# Designing a minibinder against acylphosphatase

The target is an acylphosphatase from Lactobacillales.

Target sequence: MRKVKMNVQGRVQGVGFRYTTKMVADRLGIYGTVKNEEDGSVTIEAAGEDEQVESFIKEIKDSPSPAGRVTYLDLQDNPWMDNRTSFDVIY

Starting binder: SIEDLLKQVKKLNNKLLEAAKKKDYETLKKIFRKIIPLLEQIKAQSTDPKYKDLLEDQIVFLKIFSKQNVSVEEAERIRKVVAHPISVLKKKFQ

A model of the two together, with the target as the first chain:
């Protein structure tokens, strides 16, 4: 199981990004969270099978919302991530 | 009241999957178009900026899908997405 944390920048708040991200995560079998940050970025914590996590990162880079645009994505390993059984939008 | 609005959203949301199973795309679009103004009213009455932010994101999300035919799989996932703000608001008013 691969565990990653992403900080995503661009036009990613107020554009349906978090909920379209959840749609993608649920389709790919990804667990974790997505939340808006006060600086205008979005933080995603994601865990799943290696191939599915790779596909998830690709879809996030291309913005799951047609109303959004990703201009920068910071990716880090996140081995300390809590085990989860769902992917949730949090605040 | 926000609680009455949430009940209406939940009722409409529960109809999504059955309309999708019947491939009744016009009913699906009507359901989305009815949910959207209810969420806008809930947002207008909400005082918590974080919850207003979640509702705005969800409103844009639903507007995207209100303009297209959705599959049964998509409808199931959308139903779960819509249920999330309902659950969050209920906890705040308990």
């Amino acid at each position: 199981m691969r565990k990653v944390k992403m900080n995503v920048q661009g036009r990613v708040q107020g554009v349906g990004f978090r909920y379209t991200t959840k749609m993608v995560a649920d389709r790919l079998g990804i667990y974790g969270t997505v939340k808006n940050e006060e600086d205008g970025s979005v933080t995603i914590e994601a865990a799943g099978e290696d191939e599915q996590v790779e596909s998830f990162i690709k879809e996030i880079k291309d913005s799951p919302s047609p109303a959004g645009r990703v201009t920068y994505l910071d990716l880090q390993d996140n081995p300390w991530m809590d085990n989860r059984t769902s992917f949730d939008v949090i605040y | 009241s926000i609680e009455d609005l949430l009940k209406q959203v939940k009722k409409l949301n529960n109809k999504l999957l059955e309309a999708a199973k019947k491939k009744d795309y016009e009913t699906l679009k009507k359901i989305f178009r009815k949910i959207i103004p209810l969420l806008e009213q809930i947002k207008a009455q909400s005082t918590d900026p974080k919850y207003k932010d979640l509702l705005e994101d969800q409103i844009v999300f639903l507007k995207i899908f209100s303009k297209q035919n959705v599959s049964v799989e998509e409808a199931e996932r959308i139903r779960k997405v819509v249920a999330h703000p309902i659950s969050v608001l209920k906890k705040k008013f308990q």

Every structure and every effect on binding described here is a computational prediction, not a measurement.

1. Is A20->G predicted to outperform the reference, meaning the best design so far? The binder's A20 sits in helix 1, with no lasting target contact. No, the two perform about alike, so the reference stays. Glycine makes no lasting contact either, and although binder R77 loses touch with target D26, that seems to matter little.

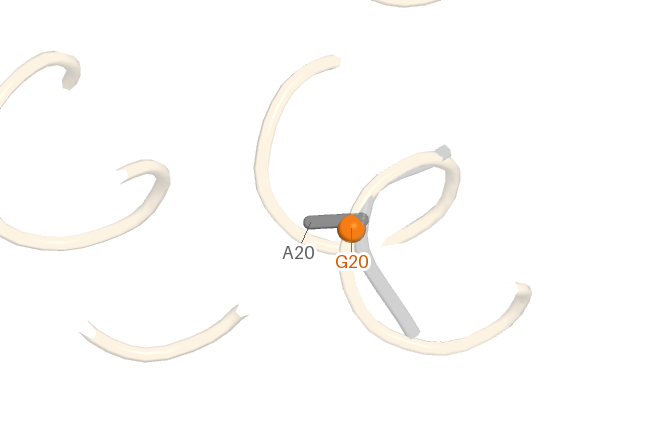
A20->G, with no target residue near enough to draw; in the close-ups, old side chains are gray, new ones orange and target residues blue. These views use one predicted model apiece and draw its polar contacts as dashes; a bond that most other predictions lack is treated as absent in the text.

2. Would passing over D53->E with D57->S mean missing a better predicted binder? In binder helix 3, both aspartates form salt bridges with target R18. D53 also hydrogen-bonds to N36, and D57 to the backbone of G14, V15, G16 and R18. No, predicted binding declines sharply, and the mutant has no reliable placement. Serine removes a charge and glutamate moves one outward, so either could disrupt this polar network.

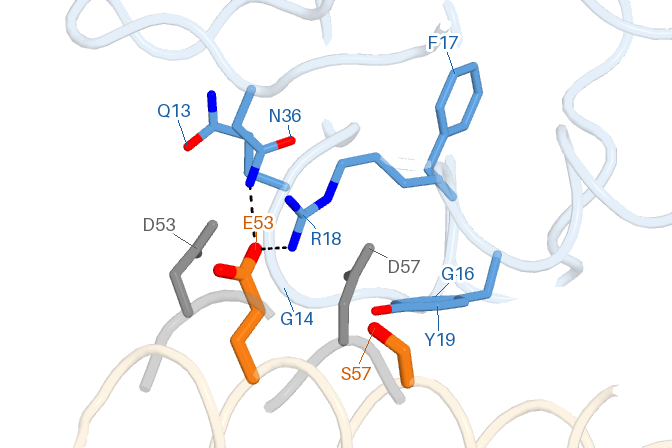
D53->E and D57->S with target Q13, G14, G16, F17, R18, Y19 and N36.

3. What do F61->G and R77->M do to predicted binding? The binder's F61, in helix 3, lies against target Y19, T20 and M23, while R77, in helix 4, reaches M23, D26 and R27. It becomes much weaker, with no dependable binding geometry. Glycine probably leaves a hydrophobic gap and loosens the helix, and methionine lacks arginine's charge, but their effects cannot be separated here.

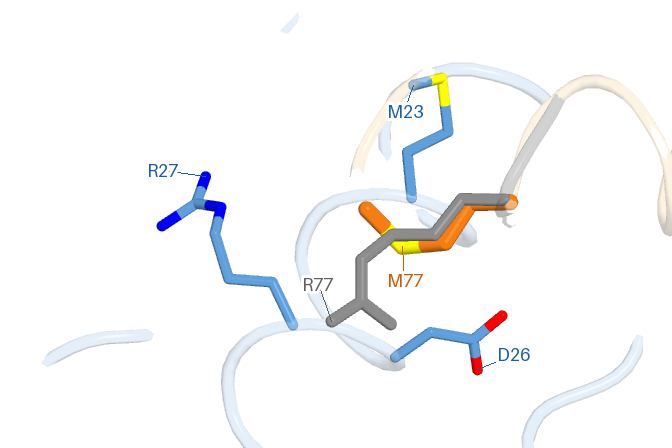
R77->M with target M23, D26 and R27.

4. How does K50->D with H84->F compare with the reference in predicted affinity? The binder's K50 only grazes target Y91, and H84 brushes Y19 and V89. It falls short. D50 now rests against Y91, F84 against V89 and binder P85 against Y19, while R77 loses target D26. The contacts do not clearly explain the decline, a reminder that touching more of the target need not help.

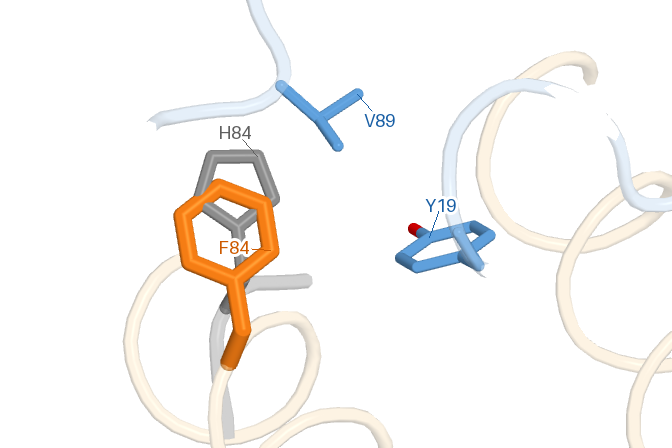
H84->F with target Y19 and V89.

5. Keep, cut or indifferent on F61->A with I64->F? The binder's F61 covers target Y19, T20 and M23, and I64, a helical turn along, meets P66 in a target loop. Cut, since predicted binding is far worse and the complex is too uncertain to read. Alanine may cover too little of the target, or the new ring may crowd the loop.

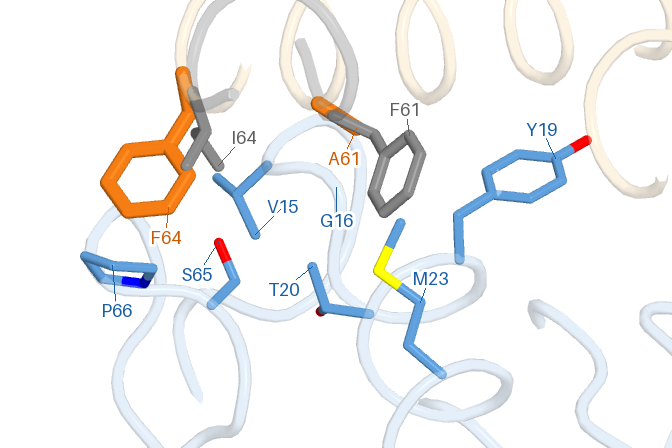
F61->A and I64->F with target V15, G16, Y19, T20, M23, S65 and P66.

6. True or false: D57->N with V81->A changes predicted binding very little? The binder's D57 holds the target's G14–G16 loop and R18, while V81, in helix 4, touches Y19 and K22. False, it deteriorates badly, leaving no trustworthy arrangement. Asparagine keeps aspartate's shape but cannot form a salt bridge, and alanine offers less hydrophobic surface than valine. Either loss could be responsible.

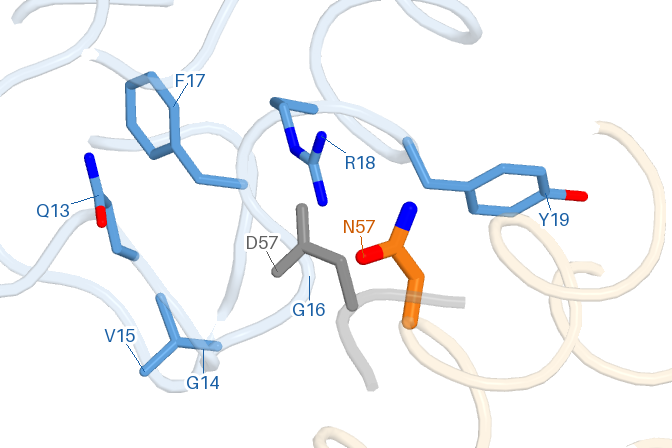
D57->N with target Q13, G14, V15, G16, F17, R18 and Y19.

7. Does D53->H outperform the reference in the prediction? The binder's D53 pairs with target R18 and hydrogen-bonds to N36. No, it underperforms, and its placement becomes uncertain. This substitution comes alone, so position 53 matters in its own right. A bulkier, mostly neutral ring is probably a poor replacement for a short acid beside arginine.

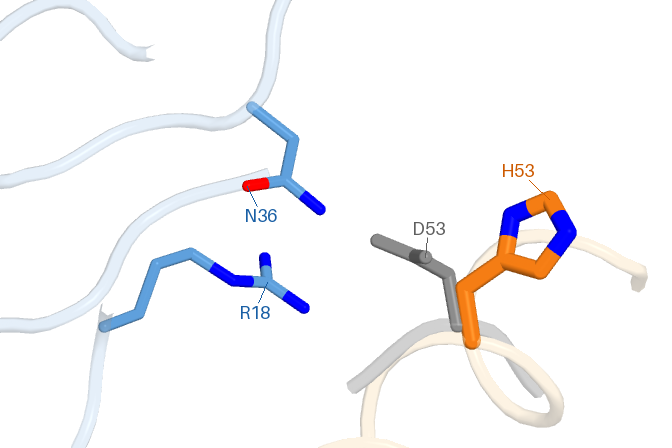
D53->H with target R18 and N36.

8. Would skipping F61->Q mean missing a better predicted binder? The ring of the binder's F61 sits against Y19, T20 and M23 on a target helix. No, predicted binding drops steeply, and no convincing complex emerges. Glutamine puts a polar amide on a largely greasy patch, where it likely gives up water without finding good partners.

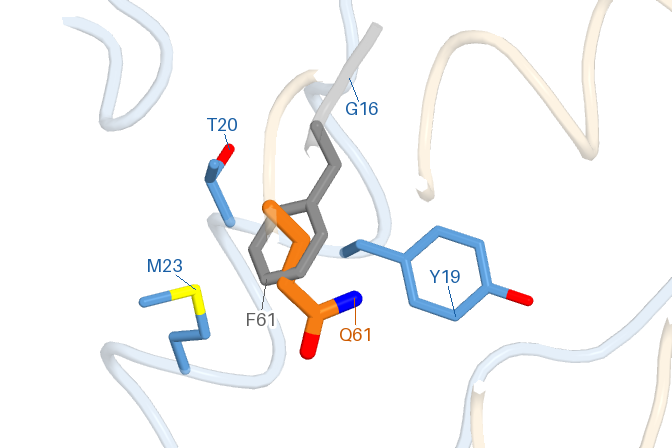
F61->Q with target G16, Y19, T20 and M23.

9. What consequence does Q58->P have for predicted binding? The binder's Q58 lies within helix 3, touching target Y19. Binding is predicted to be much weaker, and the mutant cannot be placed with confidence. Proline lacks the backbone NH that a helix needs, so it probably distorts the stretch carrying D57 and F61.

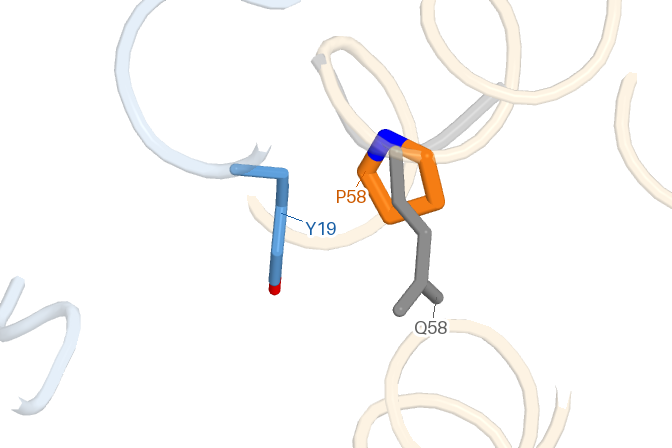
Q58->P with target Y19.

10. Where does V81->W stand against the reference in predicted affinity? The binder's V81 nestles against target Y19 and K22. It falls far short, with no reliable fit to the target. Tryptophan is hydrophobic like valine, but its double ring is probably too large for the space between binder helix 4 and the target.

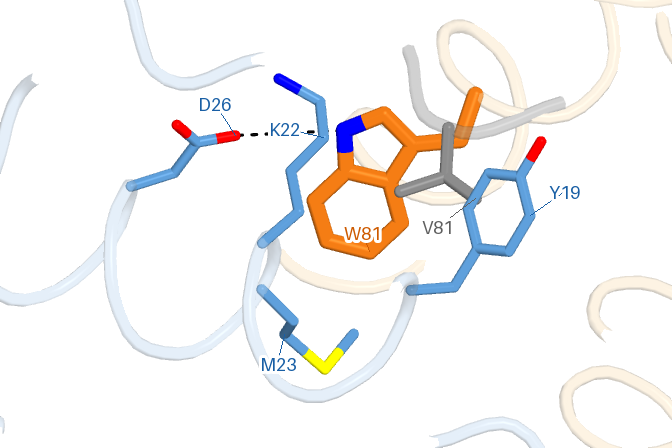
V81->W with target Y19, K22, M23 and D26.

11. What is the call on L16->T with F65->Y: keep, cut or indifferent? The binder's L16, in helix 1, has no persistent target contact, while F65, in helix 3, touches target M23. Keep, because predicted binding improves, and this mutant becomes the reference. T16 stays off the interface and Y65 still meets M23. The contacts do not explain the gain, and neither substitution can be credited alone.

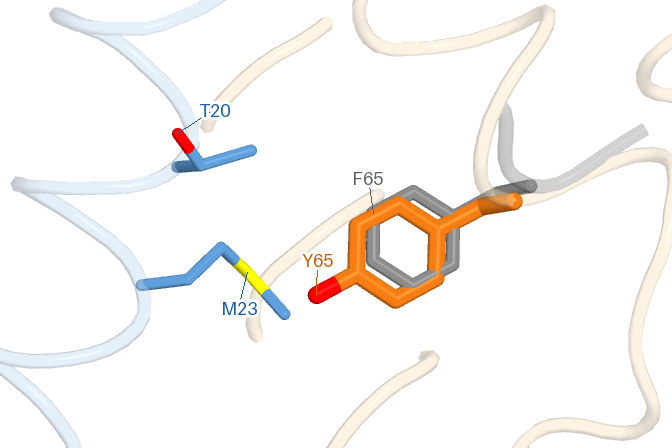
F65->Y with target T20 and M23.

12. True or false: V60->R makes little difference to predicted binding? The binder's V60, in helix 3, lies against V15 and G16 of the target loop. False, it is far worse, and the binding geometry is uncertain. A long, charged arginine probably cannot fit where a small hydrophobic side chain sits so close to the target's backbone.

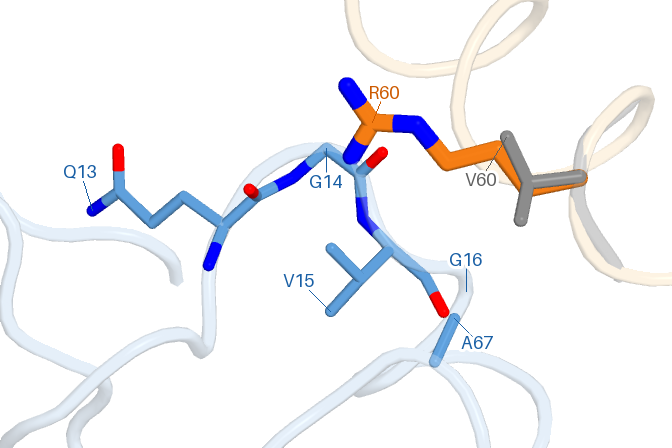
V60->R, overlaid on the reference pose, with target Q13, G14, V15, G16 and A67.

13. Is Q58->L predicted to outperform the reference? The binder's Q58 presents a polar side chain to the ring of target Y19. Yes, it outperforms and becomes the new reference. Leucine touches the same tyrosine, so the likely benefit is a better hydrophobic match to that ring. Unlike proline, it is also well suited to a helix.

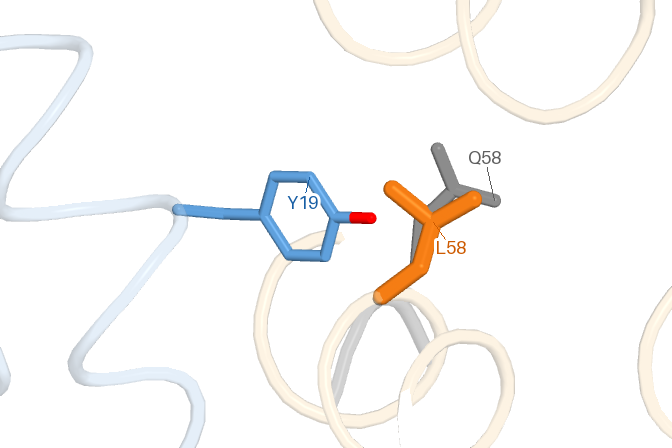
Q58->L with target Y19.

14. Would leaving out V81->I mean missing a better predicted binder? The binder's V81 contacts target Y19 and K22. Yes, it is predicted to bind better and is carried forward. Isoleucine keeps those partners and also reaches M23, while binder E56 comes into contact with target G14. One extra carbon seems to fill space that tryptophan would overfill.

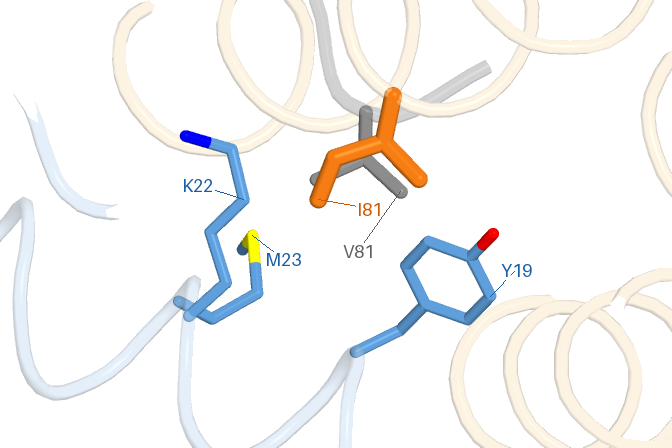
V81->I with target Y19, K22 and M23.

15. How does R77->A affect predicted binding? The binder's R77 stretches across target M23, D26 and R27. It becomes weaker, and the reference stands. Alanine retains only M23, which suggests that arginine's reach is useful, perhaps along with its positive charge near D26. Losing D26 alone seems tolerable, as it was with A20->G.

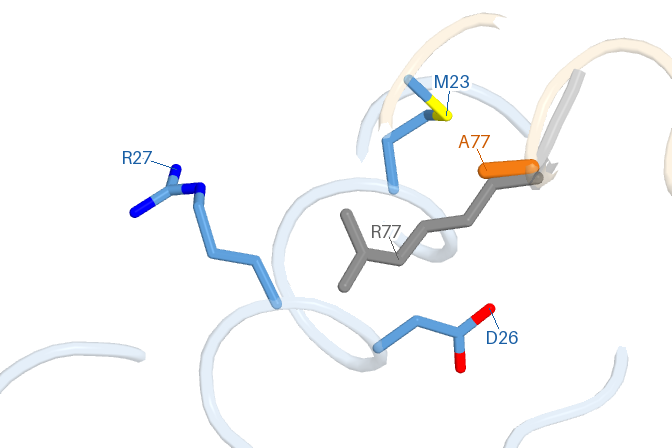
R77->A with target M23, D26 and R27.

16. How does L54->M with D57->G compare with the reference in predicted affinity? The binder's L54 touches target Y91, and D57 hydrogen-bonds to the backbone of V15, G16 and R18 while pairing with R18's charge. It falls far short. M54 keeps Y91 and gains a backbone hydrogen bond with Y19, but G57 only skims G16, R18 and Y19. Losing the aspartate's network is the likelier cause, though the substitutions are not tested separately.

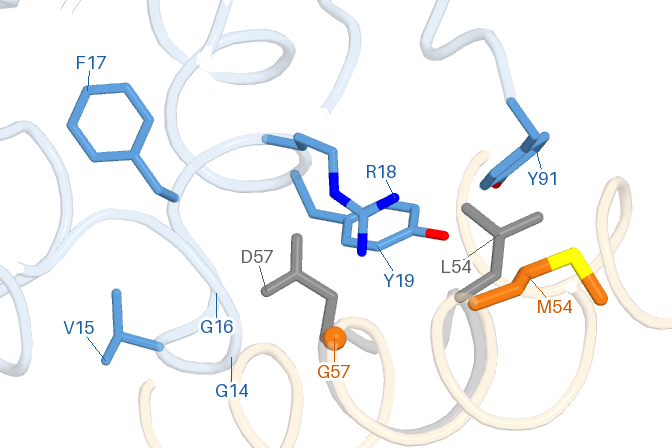
L54->M and D57->G with target G14, V15, G16, F17, R18, Y19 and Y91.

17. Keep, cut or indifferent on I42->V with E56->Q? The binder's I42, in helix 2, has no regular target contact, and E56, in helix 3, touches target G14. Keep, as predicted binding improves, making this the reference. V42 remains off the interface, while Q56 hydrogen-bonds to the backbone of G14. Binder D57 trades its backbone bond with R18 for one with G14, L54 gains target Y19, and V88 regains Y91. Glutamine's amide can donate a hydrogen bond where glutamate cannot, which may help, but V42 could contribute too.

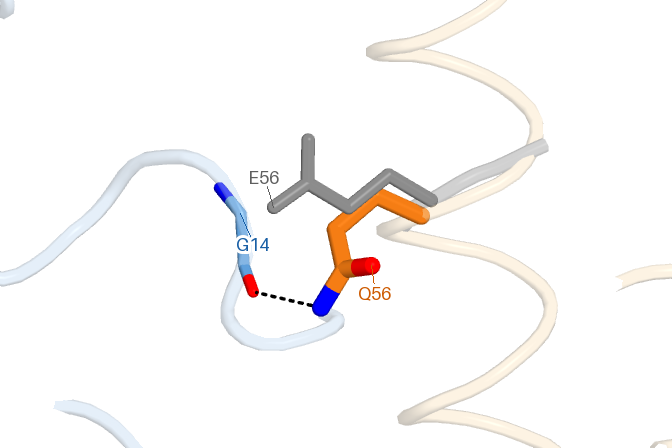
E56->Q with target G14.

18. True or false: F61->V changes predicted binding very little? The binder's F61 still spans target Y19, T20 and M23. True, and the reference keeps its phenylalanine. Valine touches G16 instead. Binder Q56 loses its hydrogen bond to G14, E74 loses M23 and R77 loses D26, so the contacts do not explain the tie. Valine may supply enough hydrophobic bulk where glycine, alanine and glutamine do not, although those were tried in an earlier design.

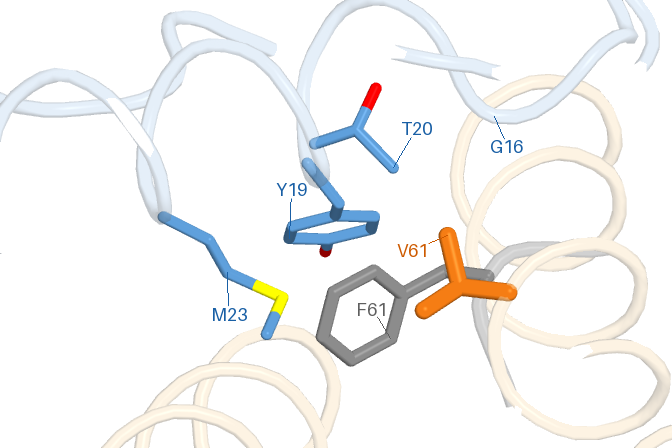
F61->V with target G16, Y19, T20 and M23.

19. Does L54->F outperform the reference in predicted binding? The binder's L54 now touches both Y19 and Y91 of the target. No, it underperforms and is set aside. Phenylalanine reaches R18, V89, I90 and Y91 but leaves Y19, and binder V88 loses Y91. The larger ring seems to displace useful packing as it finds new neighbors.

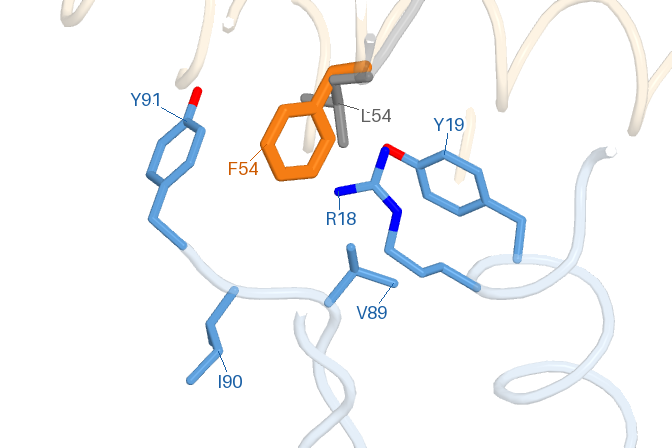
L54->F with target R18, Y19, V89, I90 and Y91.

The best design overall is the mutant from step 17, which carries L16->T, I42->V, E56->Q, Q58->L, F65->Y and V81->I. It has a confidently modelled interface and is predicted to bind far better than the starting binder.

Final binder: SIEDLLKQVKKLNNKTLEAAKKKDYETLKKIFRKIIPLLEQVKAQSTDPKYKDLLQDLIVFLKIYSKQNVSVEEAERIRKIVAHPISVLKKKFQ

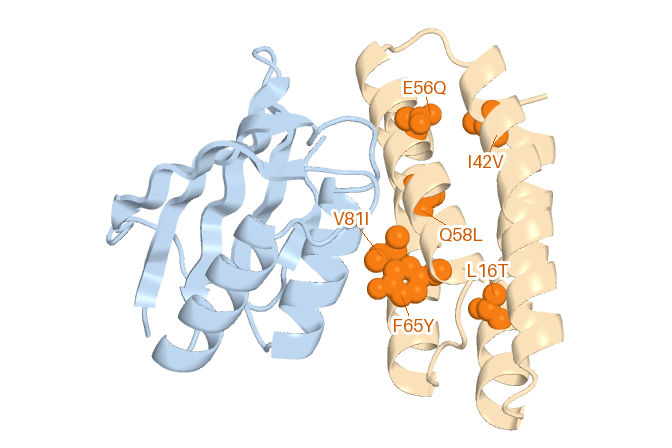
The whole final complex, with the target pale blue, the binder pale orange and the side chains that differ from the start as orange spheres.

Against this target, the predictions favor a polar anchor beside a closely fitted hydrophobic patch, supplied by binder helices 3 and 4. The anchor is binder D57, which hydrogen-bonds to the target's G14–G16 backbone and forms a salt bridge with R18. Every mutant lacking it fares far worse in the predictions, though each carries a second substitution. Aspartate is also favored at binder position 53, beside R18, and glutamine at 56 goes with an added hydrogen bond to G14.

Around target Y19 and M23, the predictions favor hydrophobic side chains of the right size: leucine at binder positions 54 and 58, isoleucine at 81, and phenylalanine or valine at 61. A compact valine at 60 suits the target loop, and a long arginine at 77 reaches D26 and R27. Binder Y65 adds an aromatic contact with M23, though its own benefit is not isolated.

The predictions argue against proline within helix 3, a large charged residue at 60, a polar one at 61, bulky rings at 54 or 81, and shortening 77 to alanine. Above all, they favor keeping the aspartates at 53 and 57 and refining the neighboring hydrophobic fit in small steps.